The target was the mRNA interferase YafQ from Myroides.

Target sequence: MYQLQLTSQFKKDFKKIKNNKKRLKKVLDLIDLLIEGGVGNVPIEMRPHKLIGNWNGRLECHLESDYLIIWFEEKNPNIIRLEHVGSHSELFEWFC

Starting antibody Fv, with heavy (HC) and light (LC) chains each numbered sequentially: VH: QVQLVQSGAEVKKPGASVKVSCKASGYILSNQSIHWVRQAPGQRLEWMGWIIPGDGKTRYSQKFQDRVTITRDTSTTTAYMELSSLRSEDTAVYYCALEKYKTIPYGLRIWGQGTMVTVSS VL: DIVMTQSPDSLAVSLGERATINCKSSQSVLDSDLGTNLLAWYQQKPGQPPNLLIYWGSIRASGVPDRFSGSGSGTDFTLTISSLQAEDVAVYYCHQDHSSDYTFGGGTKVEIK

The two are predicted to dock like this:
Amino acid sequence: MYQLQLTSQFKKDFKKIKNNKKRLKKVLDLIDLLIEGGVGNVPIEMRPHKLIGNWNGRLECHLESDYLIIWFEEKNPNIIRLEHVGSHSELFEWFC
Amino acid sequence: QVQLVQSGAEVKKPGASVKVSCKASGYILSNQSIHWVRQAPGQRLEWMGWIIPGDGKTRYSQKFQDRVTITRDTSTTTAYMELSSLRSEDTAVYYCALEKYKTIPYGLRIWGQGTMVTVSS
Amino acid sequence: DIVMTQSPDSLAVSLGERATINCKSSQSVLDSDLGTNLLAWYQQKPGQPPNLLIYWGSIRASGVPDRFSGSGSGTDFTLTISSLQAEDVAVYYCHQDHSSDYTFGGGTKVEIK
């Protein structure tokens, strides 16, 4: 199991989806999987993978074809830090 | 998956104390909490308090704060609720329940089976 | 303390009909950090512990049938069972997780008419 941390940016991103029940449920279900077992619990169809470049060490997966979540995993202690959730266009702004 | 297993039914006399145990079969993380909730026959659920097993921090309902003590044993992953100065109206089923993550409160997803405490003379 | 008020106290509904349960909090249960209402619904059958149905006002817990839905915001919340089944005979409780003094509603008993 992992302890959960939310960044300020994730909280901002998360608030944008509060009126989309379907998307909100996808995010919450994924958070539950991550807390239980990290990236190893993410289904293959969600395409979990590591990011490169300035975001090296971060993980991402697809909740929808154009809707992503980005997090960091720490060990000793086990921590999941949720950093971003959003569309690809929003992600490009974050990587700038 | 965490399961909560409580100690067996108890019969007590007025003025006595009871200590109910709640054993977790799995890891309890430092940011989780164990809640105690009771239900008298035919009555609503009543929240009694919680403990964070990681640091032992507790919070009690104002109704019970003078009579309830919640403790834990981290080596056995067990929480305890002790209710003192028992009265007949304390006859109830006592539940423990796990709050999985305080940073994302999902409600009380995992409940113990309940412990019947009967207070009669 | 946040007081949780449920209505009605009991409800008789024909099989396949809609059941509606209301819950009102004395204060807002909106969490400003998460932007969501910290309000849950529980089902309790005789001799069993409560079972979580809905959290954050409207999100179904895993394994809960689609006929259960939650709605509302701020202080006014509704649990709806769109087509009552025999196994839905139970007492339903709302519960707030916004204050650290967690409180339950008085319960609503749902029966088959």

All structures and outcomes were computed predictions, not measurements.

Engineered into the starting design, HC tyrosine 106 to phenylalanine, LC glycine 35 to leucine, LC tyrosine 55 to asparagine and LC arginine 60 to lysine loosened predicted binding. Both tyrosines had rested on target Leu28, with HC Tyr106 also hydrogen-bonding to its backbone, which phenylalanine's side chain cannot do. The variant could not be placed reliably, leaving the cause unresolved.

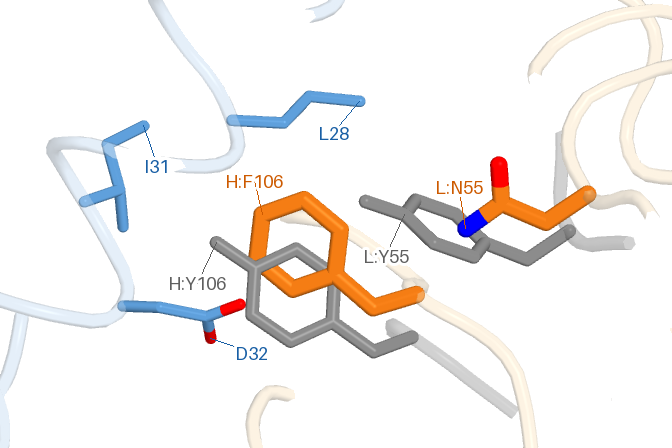
HC tyrosine 106 to phenylalanine and LC tyrosine 55 to asparagine, with old side chains gray, new ones orange, and target Leu28, Ile31 and Asp32 blue. These views use one predicted model apiece and draw its polar contacts as dashes; the text follows the consensus of the predictions, so the two can differ.

With LC serine 58 to tryptophan and LC arginine 60 to tryptophan, the binder appeared to bind less tightly in the model. In CDR-L2, Ser58 had lain against target Lys21, and Arg60 had made a backbone hydrogen bond to target Lys25. No dependable pose emerged, perhaps because the bulky rings crowded this helix.

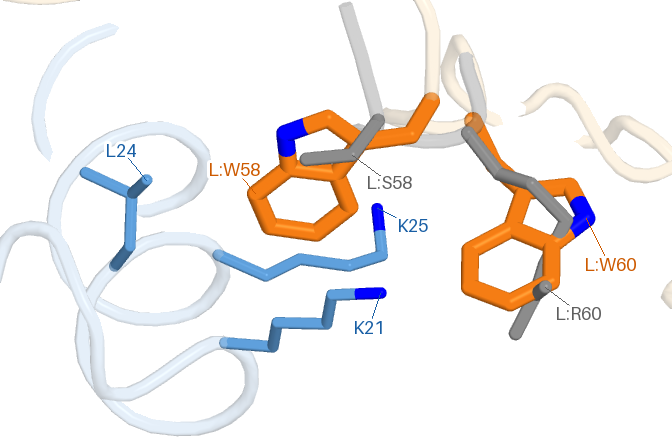
LC serine 58 to tryptophan and arginine 60 to tryptophan, with target Lys21, Leu24 and Lys25.

Predicted affinity for HC tyrosine 101 to asparagine with LC isoleucine 59 to leucine was improved, making this variant the incumbent. HC Asn101 only grazed target Ile35, where tyrosine had packed, but LC Leu59 kept target Leu24 and added Lys21. HC Thr103 settled onto target Leu4 and Leu6, and HC Tyr106 moved its hydrogen bond to target Asp32. The gain may have come from this wider rearrangement.

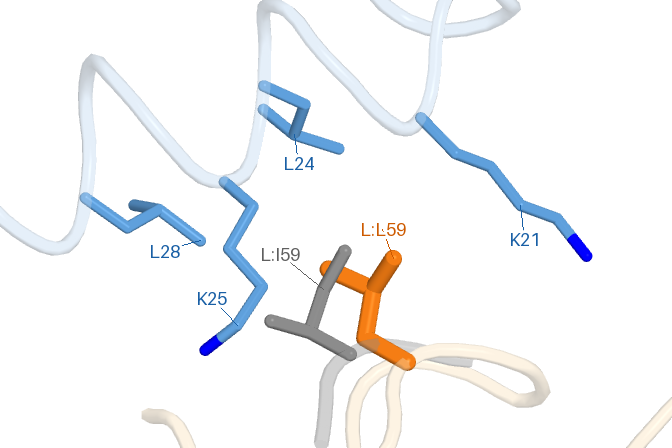
LC isoleucine 59 to leucine, with target Lys21, Leu24, Lys25 and Leu28.

For HC tyrosine 106 to arginine, predicted binding improved greatly over the incumbent, and the edit was kept. This CDR-H3 residue exchanged its hydrogen bond to target Asp32 for a salt bridge and packed against target Leu28. Arginine's aliphatic stem and charged tip probably suited a site with a leucine beside an acid, outweighing lost polar contacts to target Gln3 and Glu36.

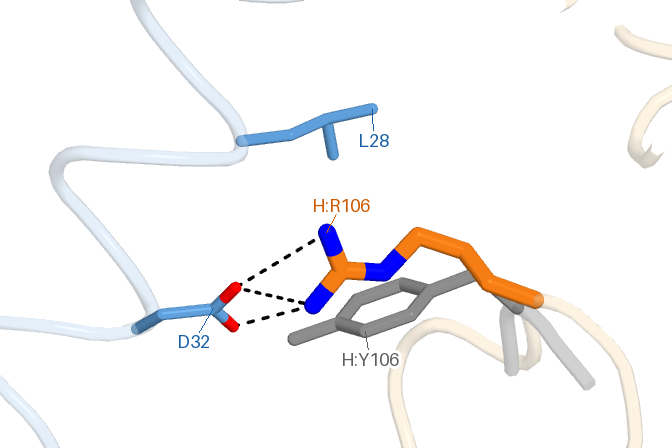
HC tyrosine 106 to arginine, with target Leu28 and Asp32.

Introduced together, HC tyrosine 27 to phenylalanine and LC tyrosine 55 to valine weakened predicted binding. HC position 27 had no stable target contact either way. The framework residue LC Tyr55 had brushed target Lys25 and Leu28, which valine did not. Such small contact changes explained little.

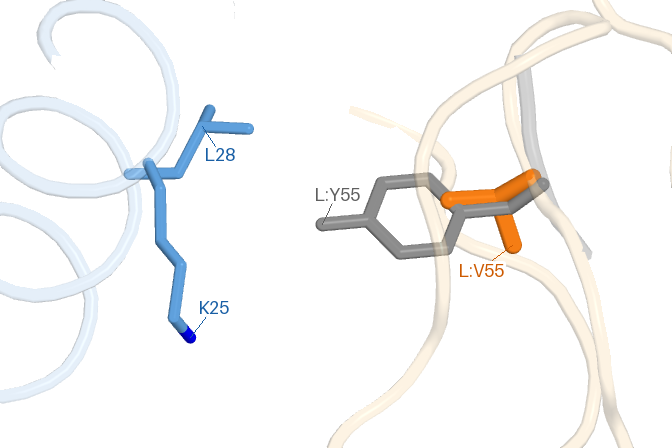
LC tyrosine 55 to valine, with target Lys25 and Leu28.

With HC asparagine 31 to leucine and LC leucine 59 to valine, the binder was predicted to bind far less tightly. HC Leu31 packed on target Ile35, which asparagine had only skimmed, while the shorter LC Val59 kept target Leu24 but lost Lys21. The pose shifted, breaking LC Ser32's backbone hydrogen bond to target Lys15 and bringing LC Arg60 near target Lys21, where the like charges probably repelled.

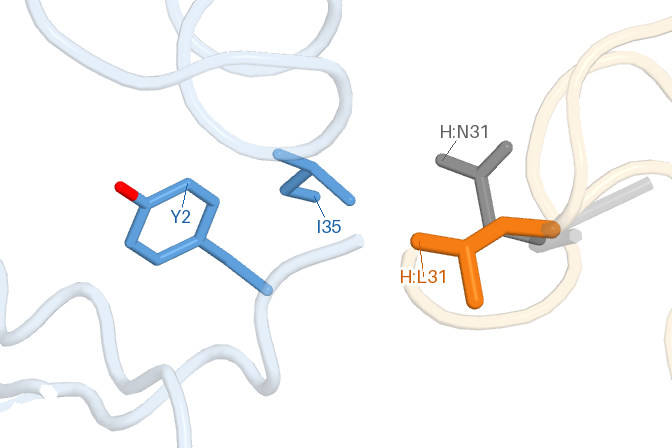
HC asparagine 31 to leucine, with target Tyr2 and Ile35 and the old binder laid onto the new pose.

Predicted affinity for LC aspartate 33 to leucine with LC leucine 34 to phenylalanine was compromised. In CDR-L1, Leu33 lay on target Leu6 instead of forming aspartate's salt bridge with Lys11. LC Phe34 extended from target Phe14 to Leu4, Leu6 and Ile31. However, the pose moved, and HC Thr103 and Ile104 lost packing, so the new hydrophobic contacts may merely have displaced existing ones.

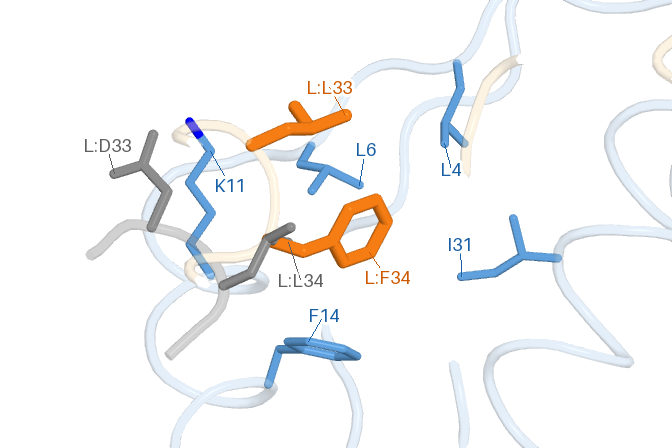
LC leucine 34 to phenylalanine and aspartate 33 to leucine, with target Leu4, Leu6, Lys11, Phe14 and Ile31.

For HC asparagine 31 to valine with HC glycine 54 to leucine, predicted binding improved, and both edits joined the incumbent. HC Val31 turned glancing contacts into packing on target Met1, Tyr2 and Gln3. In CDR-H2, Leu54 reached target Gln3, where glycine had offered no side chain. HC Thr103 gained a hydrogen bond to the target Leu4 backbone, and HC Asn101 packed on target Ile35. The pair seemed to seat the target's N-terminus more snugly.

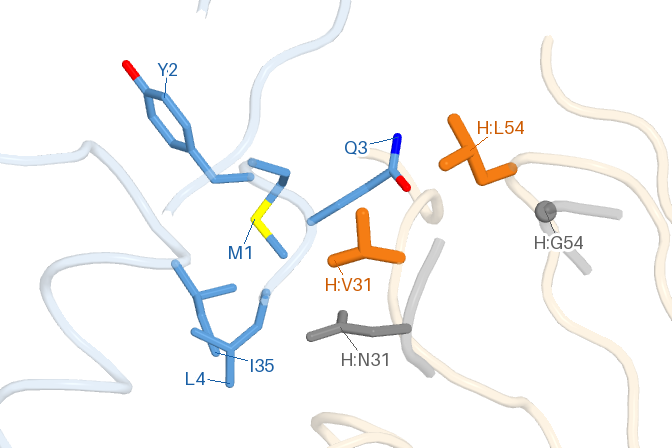
HC asparagine 31 to valine and glycine 54 to leucine, with target Met1, Tyr2, Gln3, Leu4 and Ile35.

Built into the incumbent, LC aspartate 33 to threonine and LC arginine 60 to isoleucine loosened predicted binding. LC Thr33 still touched target Lys11 but had no charge for the salt bridge. LC Ile60 lost the backbone hydrogen bond to target Lys25, and HC Thr103 its bond to target Leu4. Any of these losses could have contributed.

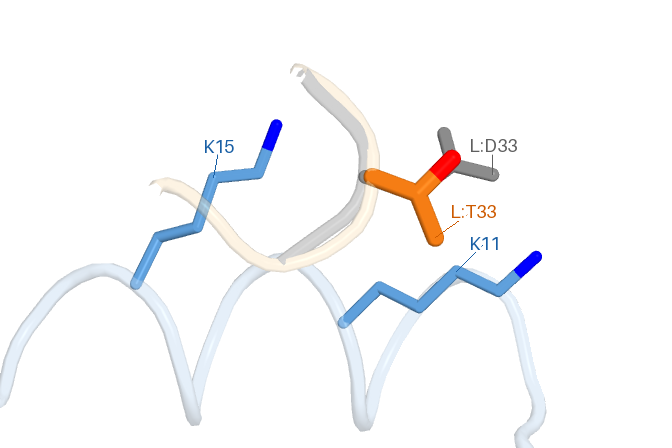
LC aspartate 33 to threonine, with target Lys11 and Lys15.

With HC glutamine 32 to arginine and HC threonine 103 to glutamate, the modelled binder appeared to hold less tightly. HC Arg32 packed on target Met1, which glutamine had grazed, and formed a salt bridge with target Glu36. HC Glu103 stayed on target Leu4 but lost the backbone hydrogen bond and Leu6, while HC Asn101 lost its packing on target Ile35. The new charge pair apparently did not compensate.

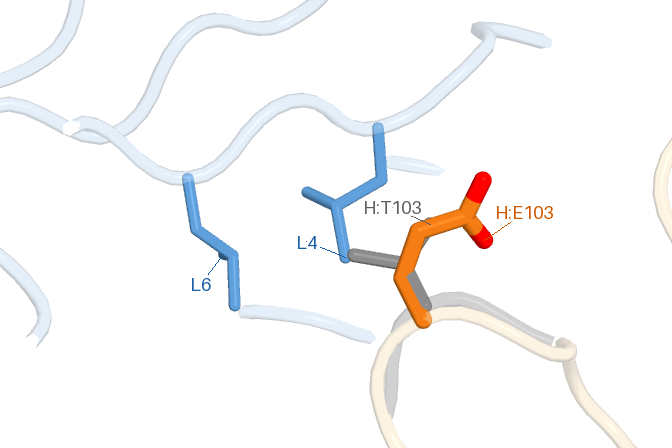
HC threonine 103 to glutamate, with target Leu4 and Leu6.

Predicted affinity for HC isoleucine 28 to aspartate was essentially unaltered, and the incumbent stayed. Aspartate lay against target Met1, which isoleucine had only brushed, suggesting a tolerant, peripheral position.

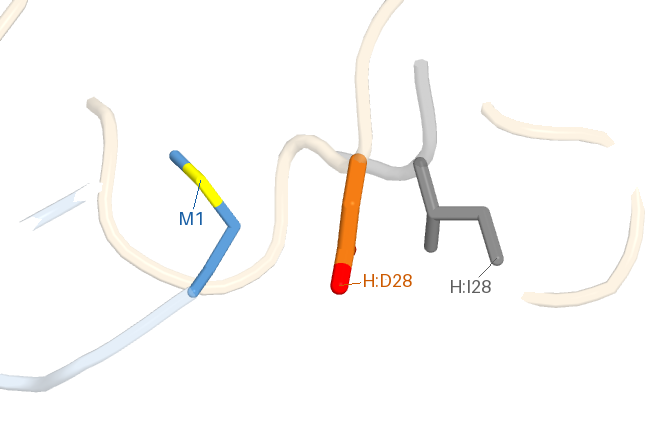
HC isoleucine 28 to aspartate, with target Met1.

For HC threonine 103 to tryptophan, predicted binding deteriorated sharply. Threonine had packed on target Leu4 and Leu6 and hydrogen-bonded to the Leu4 backbone, whereas tryptophan made no lasting contact. Packing on target Gln3 and Ile35 also went, as though the ring could not fit against this strand.

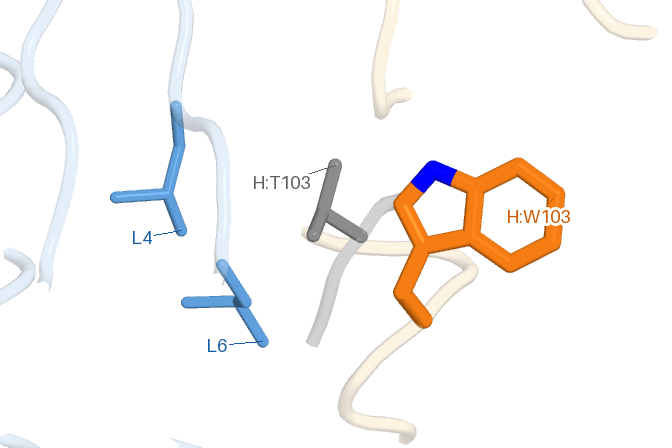
HC threonine 103 to tryptophan, with target Leu4 and Leu6.

Placed in the incumbent, HC threonine 103 to asparagine greatly loosened predicted binding. Asparagine scarcely reached target Leu4 and kept neither the hydrogen bond nor Leu6. Packing by HC Leu54 and Asn101 also disappeared. Being small and polar was thus not enough, and close packing on target Leu4 probably mattered.

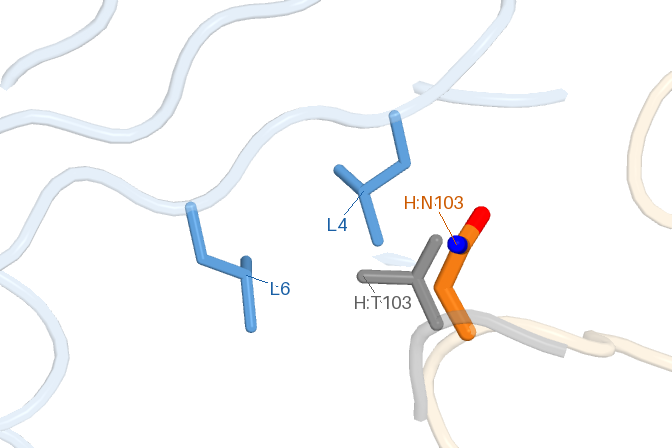
HC threonine 103 to asparagine, with target Leu4 and Leu6.

With LC tyrosine 55 to lysine and LC leucine 59 to methionine, the binder was expected to bind much less tightly. LC Tyr55 had by now been packing on target Leu28, and lysine lost this while adding positive charge near a lysine-rich helix. LC Met59, like valine earlier, kept target Leu24 but not Lys21. Either edit could have been responsible.

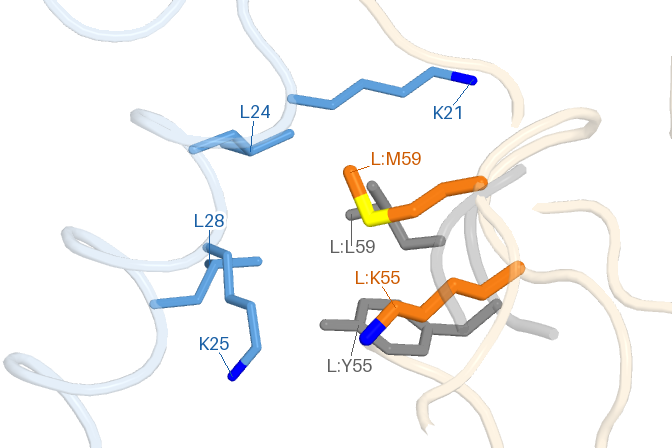
LC leucine 59 to methionine and tyrosine 55 to lysine, with target Lys21, Leu24, Lys25 and Leu28.

Predicted affinity for HC threonine 103 to glutamate, LC serine 58 to aspartate, LC aspartate 97 to phenylalanine and LC tyrosine 102 to histidine was improved, and all four were carried forward. HC Glu103 again retained only its packing on target Leu4. LC Asp58 packed on target Lys21 and made a backbone hydrogen bond to it, where serine had barely reached. The CDR-L3 positions, 97 and 102, had no persistent target contact before or after. An acid among the target's lysines was a plausible source of the gain, but no variant isolated it.

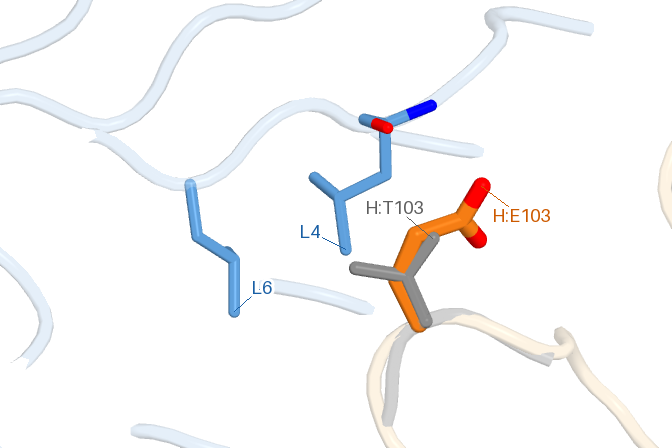
HC threonine 103 to glutamate, with target Leu4 and Leu6.

For LC aspartate 33 to alanine with LC leucine 59 to phenylalanine, predicted binding held about steady, and neither edit was kept. LC Ala33 gave up the salt bridge to target Lys11, while LC Phe59 retained target Lys21 and Leu24 and added Lys25. The extra packing may have offset the loss, or the bridge may have been dispensable.

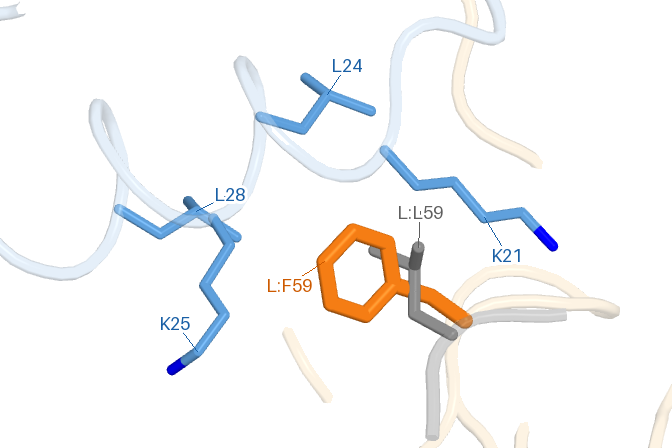
LC leucine 59 to phenylalanine, with target Lys21, Leu24, Lys25 and Leu28.

The best design had a confidently modelled interface and was predicted to bind far better than the start. It carried HC Val31, Leu54, Asn101, Glu103 and Arg106, and LC Asp58, Leu59, Phe97 and His102.

Final sequence: VH: QVQLVQSGAEVKKPGASVKVSCKASGYILSVQSIHWVRQAPGQRLEWMGWIIPLDGKTRYSQKFQDRVTITRDTSTTTAYMELSSLRSEDTAVYYCALEKNKEIPRGLRIWGQGTMVTVSS VL: DIVMTQSPDSLAVSLGERATINCKSSQSVLDSDLGTNLLAWYQQKPGQPPNLLIYWGDLRASGVPDRFSGSGSGTDFTLTISSLQAEDVAVYYCHQFHSSDHTFGGGTKVEIK

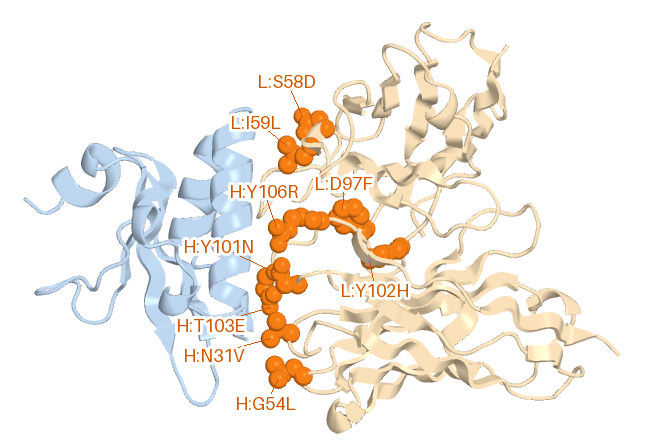
The final complex, with the target pale blue, the binder pale orange and side chains differing from the start as orange spheres.

The predictions favored, most clearly, arginine at HC 106, lying across target Leu28 and joining HC Lys100 at target Asp32. They also favored aliphatic side chains at HC 31 and 54 against the target's N-terminus, and HC Ile104 on target Leu4, Leu6 and Ile31. HC 103 seemed to need packing on target Leu4, which threonine and glutamate supplied and tryptophan and asparagine did not.

On the light chain, the favored designs kept Leu34 and Trp56 on target Phe14, and leucine at 59 spanning target Lys21 and Leu24, with phenylalanine a possible alternative. They met the target's lysines with LC Asp33 and Asp58 and with backbone hydrogen bonds at LC 32, 58 and 60. The predictions disfavored variants that replaced LC Tyr55 or Arg60, put tryptophans at LC 58 and 60, or gained hydrophobic contacts while shifting the pose, though these edits were only tested in combination.